# Tuning a nanobody against a YbaK domain protein

The target is a YbaK/aminoacyl-tRNA synthetase-associated domain-containing protein from unclassified Candidatus Micrarchaeota.

Target sequence: MGEEQFNEIKRVLDSLSVAYEVIEHEAVRTSEEAAAVRGTRLSQGVKAMVIRIKAGGKKVFLVAALPADRRVDLAKLAERLKGELKLARPEEILEVTGCEVGGVPPLGHGLPILFDSSIFAEPEVEFNAGLKTRSIKVSSEGLRKAFESIGAAEFDLASSS

Starting nanobody, numbered sequentially along the chain: QVQLQESGGGLVQAGGSLRLSCAASERTLSKYIMGWFRQGPGKEREFAAAIIWNGRDTYYADSVKGRFTISRDNDKNTVYLQMNSLKPDDTAVYYCAALGQLNVVRLFEPSAYAYWGQGTQVTVSS

Structure prediction before any mutation:
Amino acid sequence: MGEEQFNEIKRVLDSLSVAYEVIEHEAVRTSEEAAAVRGTRLSQGVKAMVIRIKAGGKKVFLVAALPADRRVDLAKLAERLKGELKLARPEEILEVTGCEVGGVPPLGHGLPILFDSSIFAEPEVEFNAGLKTRSIKVSSEGLRKAFESIGAAEFDLASSS
Amino acid sequence: QVQLQESGGGLVQAGGSLRLSCAASERTLSKYIMGWFRQGPGKEREFAAAIIWNGRDTYYADSVKGRFTISRDNDKNTVYLQMNSLKPDDTAVYYCAALGQLNVVRLFEPSAYAYWGQGTQVTVSS
């Protein structure tokens, strides 16, 4: 539960020679709790929102990655993607990512990834790394290399208001 | 650059099985959603199956669900289509294709796929 995803994140970063720090901490439920336990600003957090899409009568899932102090604009995303979107339910999140809510990483889960370039406004970023008790700290440049290496796509995800 | 090459087609009797392979250029499977499409005589190209690179999320056309299985081997950079209980209506040229992640909502549409193999003929005799 989440360990496989954590190992995959490390494999990707190691393959790119990107330096990172693994942080063990108490379980967190929110981005605010994660920032507090890590001792960092909320804007340094990268959150992963699991989005469910209806396409061709079937459910399709993707991850939207954006700064923890920003909100995903589901209406904008739905209009751009020409689809009906919802946030995935907790049981769906576990099934498709292998991670519990609060532990979902921005990569390593194997779903399609859309990311907001505002992540890279911070020189260093942190995210939950598959488990609610484990985070990775990495340069934003390193994270961008990781996204590019696995074909993640840049998209303007954040609410303007 | 993405390059895709199908193999494993041929002639098979109805009720038989066949396994198609799609050899992909390096790192294609780690970046793209992979799909199989088919085009029967006088028909348009239609969706058969797709797989996300994690191997957990697979999608099938209703006409092949339960009979076809898509899978992947990351070490060989290869995607497979195992076809069981074949019917004459499965006769078609089968194409491997790759889809960028931004287009995931269109994974059932041939026009959304950026890269295509040359195709392999499958003929199912009665």

Every structure and every shift in binding described here comes from computation, not measurement.

## CDR1 beside the target's helix

The first round puts tyrosine in place of the binder's Lys31, which rests against target Ser149, Ile150 and Gly151. How does this affect binding?

Negligibly, the prediction says, so the starting design remains the reference, the best design so far and the base for the next mutation. Tyr31 hydrogen-bonds to target Glu8 and still touches Ile150, but lets go of Ser149 and Gly151. The gains and losses may simply cancel.

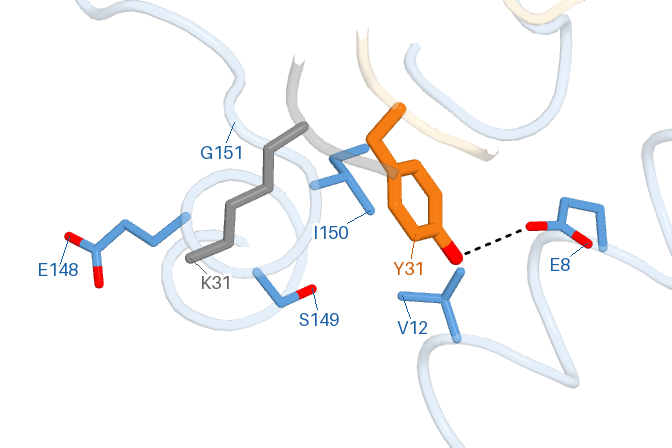
Tyrosine (orange) in place of Lys31 (gray), with target Glu8, Ser149, Ile150 and Gly151 in blue. In every panel, a dashed line is a polar contact in that particular model; the description keeps to bonds found in a majority of the models.

## CDR2 along the target's strand and loop

The binder's Asp57 only grazes target Val96 and Leu111. With asparagine in its place, where does the design stand?

Far ahead in predicted binding, and it becomes the reference. Asn57 grazes the same residues, and binder Val104 picks up target Leu62, hardly enough to explain so large a gain. One possibility is that a negative charge is costly here, partly shielded from water with no partner to offset it.

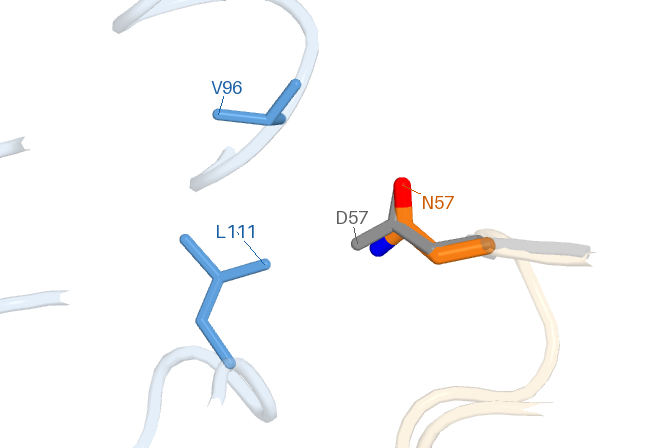
Asparagine in place of Asp57, near target Val96 and Leu111.

Binder Tyr59 lies against target Val60 and hydrogen-bonds to the backbone of target Lys59. Does isoleucine in its place make a better binder?

No, it is predicted to be far worse, and tyrosine stays. Ile59 touches target Lys58 but preserves neither of tyrosine's interactions. Shorter and lacking a hydroxyl, it probably cannot secure this stretch of the target's strand.

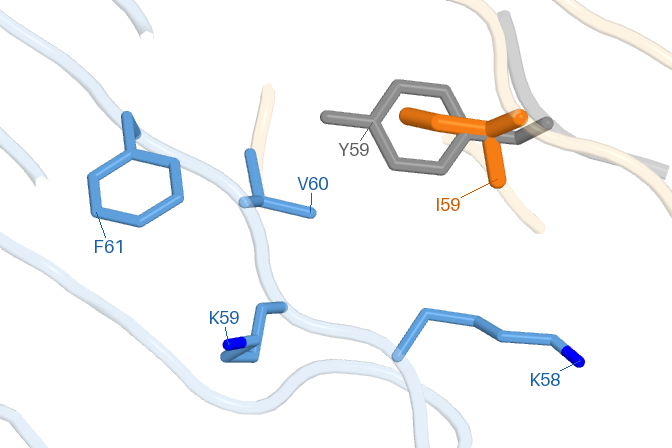
Isoleucine in place of Tyr59, with target Lys58, Lys59, Val60 and Phe61.

Next comes tyrosine in place of the binder's Ile52, which leans on target Pro112. Keep or toss?

Keep: modelled binding improves, and Tyr52 joins the reference. It retains target Pro112, adds Phe61 and Leu111, and hydrogen-bonds to the Phe61 backbone. The likely advantage is a ring that covers more nonpolar surface while carrying a hydroxyl out to the strand.

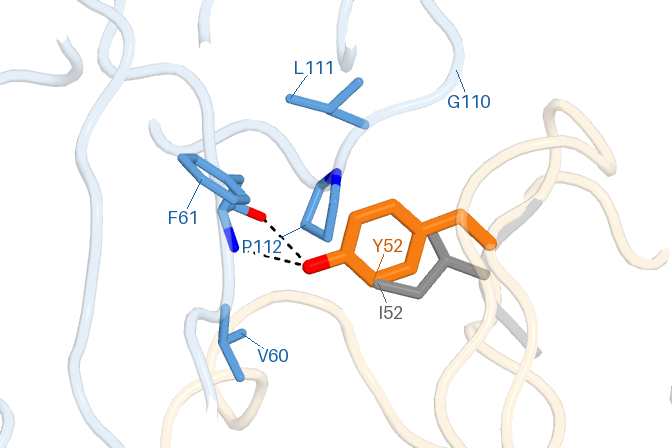
Tyrosine in place of Ile52, among target Phe61, Leu111 and Pro112.

In this reference, binder Asn57 contacts target Val96 and hydrogen-bonds to its backbone. What is the impact of threonine in its place?

Next to none is predicted, so asparagine remains. Thr57 loses the hydrogen bond and only brushes Val96. That fits the idea that shedding aspartate's charge matters more than any particular bond asparagine makes.

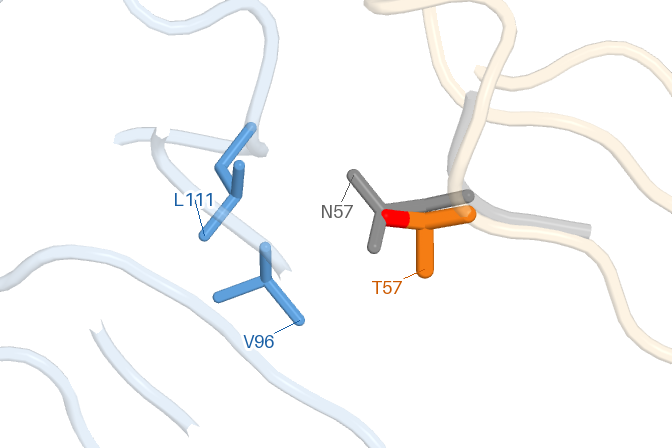
Threonine in place of Asn57, beside target Val96 and Leu111.

## CDR3 at the turn around target Gly56

The binder's Phe108 spreads across target Ala55, Gly56, Lys58 and Val60. Where does serine in its place leave the design relative to the reference?

Far behind, by prediction, so the mutation is dropped. Ser108 makes no lasting contact with the target, and the losses elsewhere include the salt bridge from binder Asp62 to target Lys58. The broad ring seems to serve as an anchor that also steadies its neighbors, a job too big for a small polar side chain.

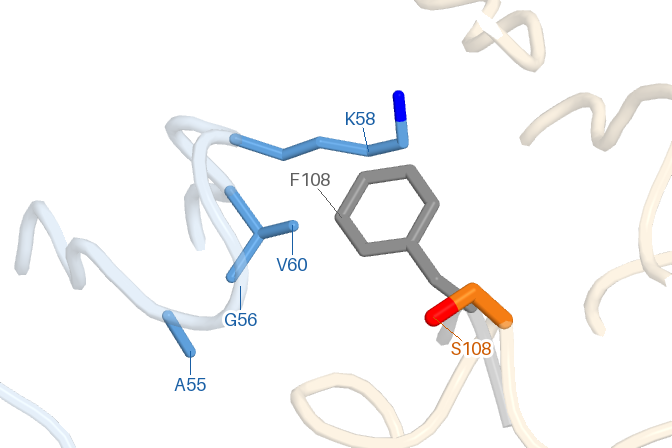
Serine in place of Phe108, with target Ala55, Gly56, Lys58 and Val60.

## CDR1 and CDR2 around target Gly110 and Ile150

This round tries glutamine in place of the binder's Lys31, still lying along target Ser149, Ile150 and Gly151. Is the variant expected to bind better?

No, about equally, and lysine stays. Gln31 hydrogen-bonds to the backbone of target Ser149 and touches Ile150 and Gly151. A surface hydrogen bond often just replaces one to water, which may be why this one adds so little.

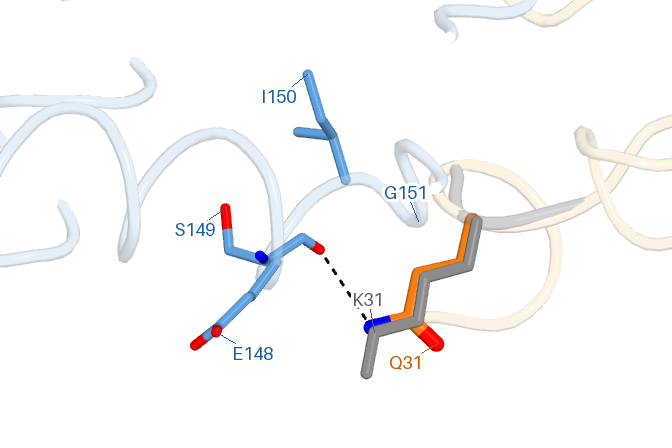
Glutamine in place of Lys31, alongside target Ser149, Ile150 and Gly151.

Binder Asn54 hydrogen-bonds to the backbone of target His109 and sits against Gly110. Threonine in its place: keep or toss?

Toss, because predicted binding weakens. Thr54 has no stable hold on the target, and binder Tyr52 no longer nestles against target Phe61. Threonine is polar too, but its hydroxyl presumably falls short of where asparagine's amide reaches.

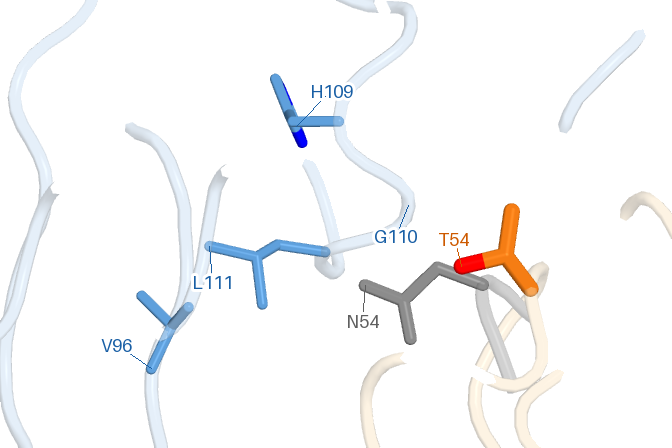
Threonine in place of Asn54, near target His109 and Gly110.

The binder's Ser30 scarcely reaches target Ser149 and Ile150. What does leucine in its place do for binding?

Very little in the model, and the reference is unchanged. Leu30 does settle against target Ile150, but this extra nonpolar contact is perhaps too peripheral to matter.

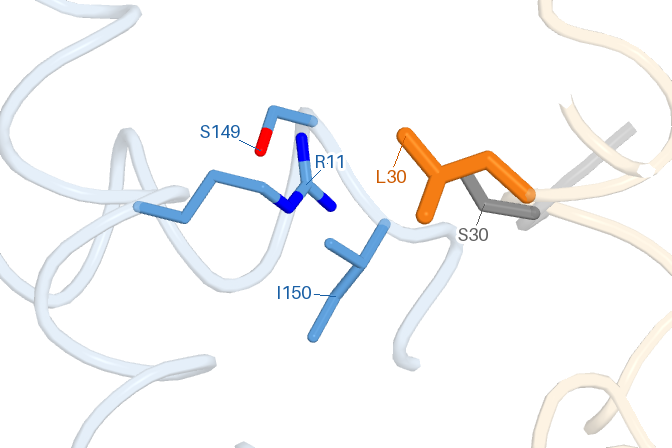
Leucine in place of Ser30, with target Arg11, Ser149 and Ile150.

Binder Trp53 lies against target Glu8 and Gly110. How does a variant with arginine in its place compare with the reference?

It comes out ahead in predicted binding, and Arg53 is carried forward. The arginine trades those contacts for target Ile150, touching it and hydrogen-bonding to its backbone, while binder Gln101 regains a backbone bond with target Gly151. A long, positive hydrogen-bond donor plausibly suits the end of this helix, where backbone carbonyls tend to be exposed.

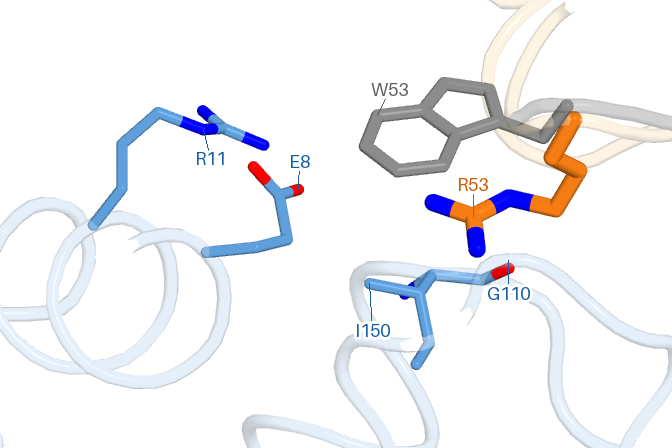
Arginine in place of Trp53, with target Glu8, Arg11, Gly110 and Ile150.

Now serine goes in place of the binder's Lys31, whose neighbors remain target Ser149, Ile150 and Gly151. Is this the better binder?

No, it is predicted to be comparable, so lysine is retained. Ser31 hydrogen-bonds to the backbone of target Ser149 and gives up the other contacts. With lysine, tyrosine, glutamine and serine faring alike, the interface appears to depend little on this side chain.

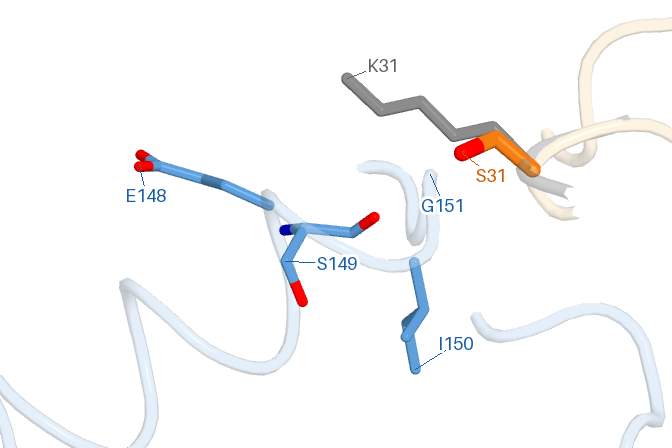
Serine in place of Lys31, next to target Ser149, Ile150 and Gly151.

## CDR3 on the nonpolar surface near target Leu81

The binder's Leu102 touches target Ala153 and Phe155. Is phenylalanine in its place one to keep or toss?

Either would do, as computed binding holds steady, and the reference keeps leucine. Phe102 preserves those contacts and extends to target Leu81. The added surface apparently contributes little.

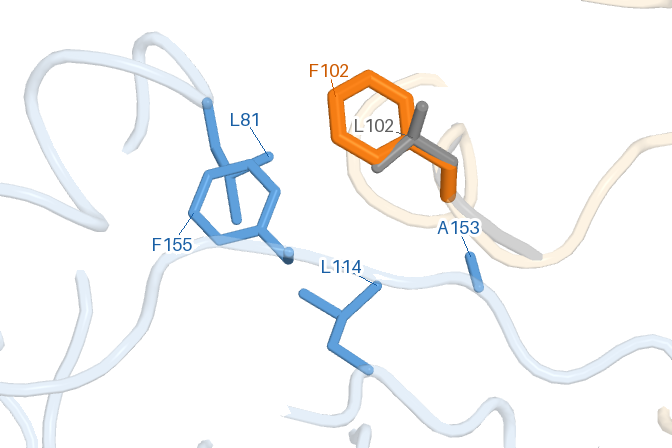
Phenylalanine in place of Leu102, with target Leu81, Ala153 and Phe155.

Nearby, binder Val105 sits against target Ile53 and Leu81. What effect does tyrosine in its place have?

Most likely a negligible one, going by the prediction, so valine stays. Tyr105 meets the same residues and finds no new partner. Valine may already cover the useful part of this patch.

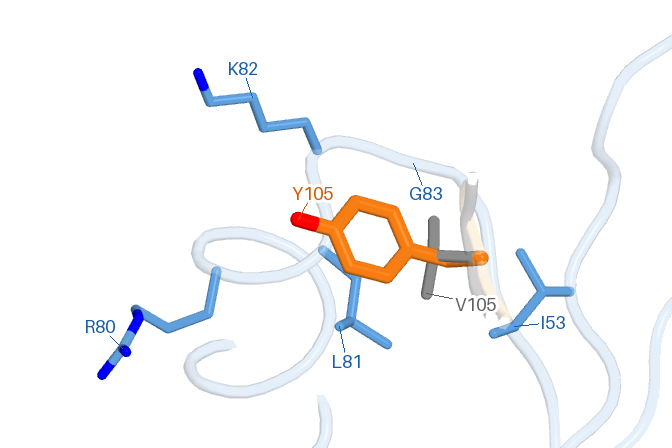
Tyrosine in place of Val105, near target Ile53 and Leu81.

Another round puts aspartate in place of the binder's Leu102, next to target Ala153 and Phe155. Where does this variant stand?

Level with the reference in predicted binding, and it is not adopted. Asp102 holds on to target Ala153 but loses Phe155. Since both a larger ring and a charge are tolerated, this position is probably open to water and bears little of the load.

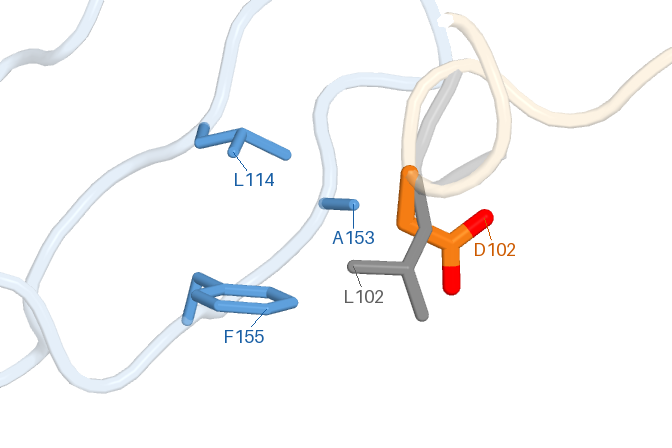
Aspartate in place of Leu102, with target Leu114, Ala153 and Phe155.

## CDR2 facing target Ile150

Binder Arg53 rests on target Ile150 and hydrogen-bonds to its backbone. Does glycine in its place give a better binder?

No, the prediction is worse, and arginine stays. Gly53 loses target Ile150 and merely skims Gly110. Binder Tyr59 gains a hydrogen bond to the backbone of target Phe61, but that seems not to make up for the missing side chain. Glycine may also loosen the loop.

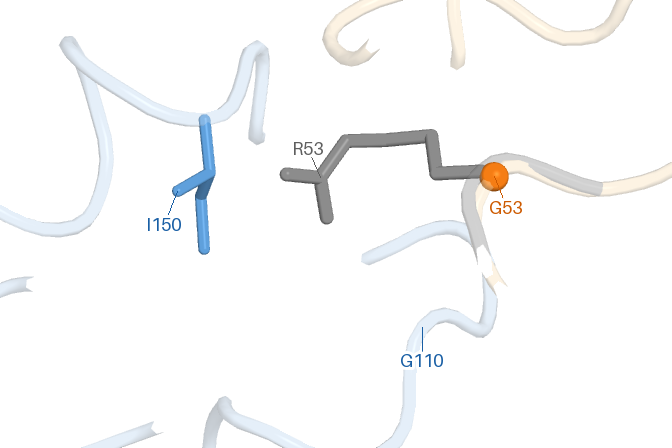
Glycine in place of Arg53, with target Gly110 and Ile150.

## The whole interface

The best design overall carries tyrosine in place of Ile52, arginine in place of Trp53 and asparagine in place of Asp57, all in CDR2. It is predicted to bind far better than the starting nanobody, and its interface is modelled with confidence.

Final sequence: QVQLQESGGGLVQAGGSLRLSCAASERTLSKYIMGWFRQGPGKEREFAAAIYRNGRNTYYADSVKGRFTISRDNDKNTVYLQMNSLKPDDTAVYYCAALGQLNVVRLFEPSAYAYWGQGTQVTVSS

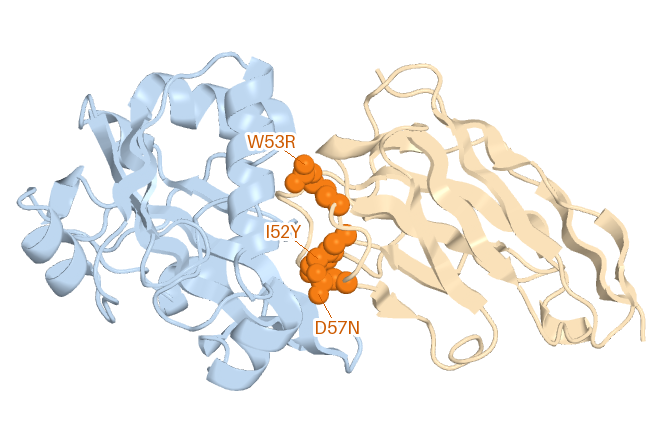
The final complex, with the target in pale blue, the binder in pale orange and the mutated side chains as orange spheres.

The predictions favor aromatic side chains along the target's stretch from Ala55 to Phe61. Binder Phe108 covers the turn, while Tyr52 and Tyr59 combine nonpolar contact with hydrogen bonds to the target's backbone. They also favor donors long enough to reach the backbone elsewhere: binder Asn54 for target His109, and binder Arg53 for target Ile150. At binder position 57 the preference is for a neutral residue, either asparagine or threonine.

The binder's Asp62, Gln101, Val104 and Leu107 contact the target in both the starting and final models, but no round tests their importance. Binder positions 30, 31, 102 and 105 accept the substitutions tried without predicted benefit, even when new contacts appear.

The changes to avoid in the binder, on these predictions, are above all aspartate at 57, isoleucine at 59 and serine at 108, followed by threonine at 54 and glycine at 53.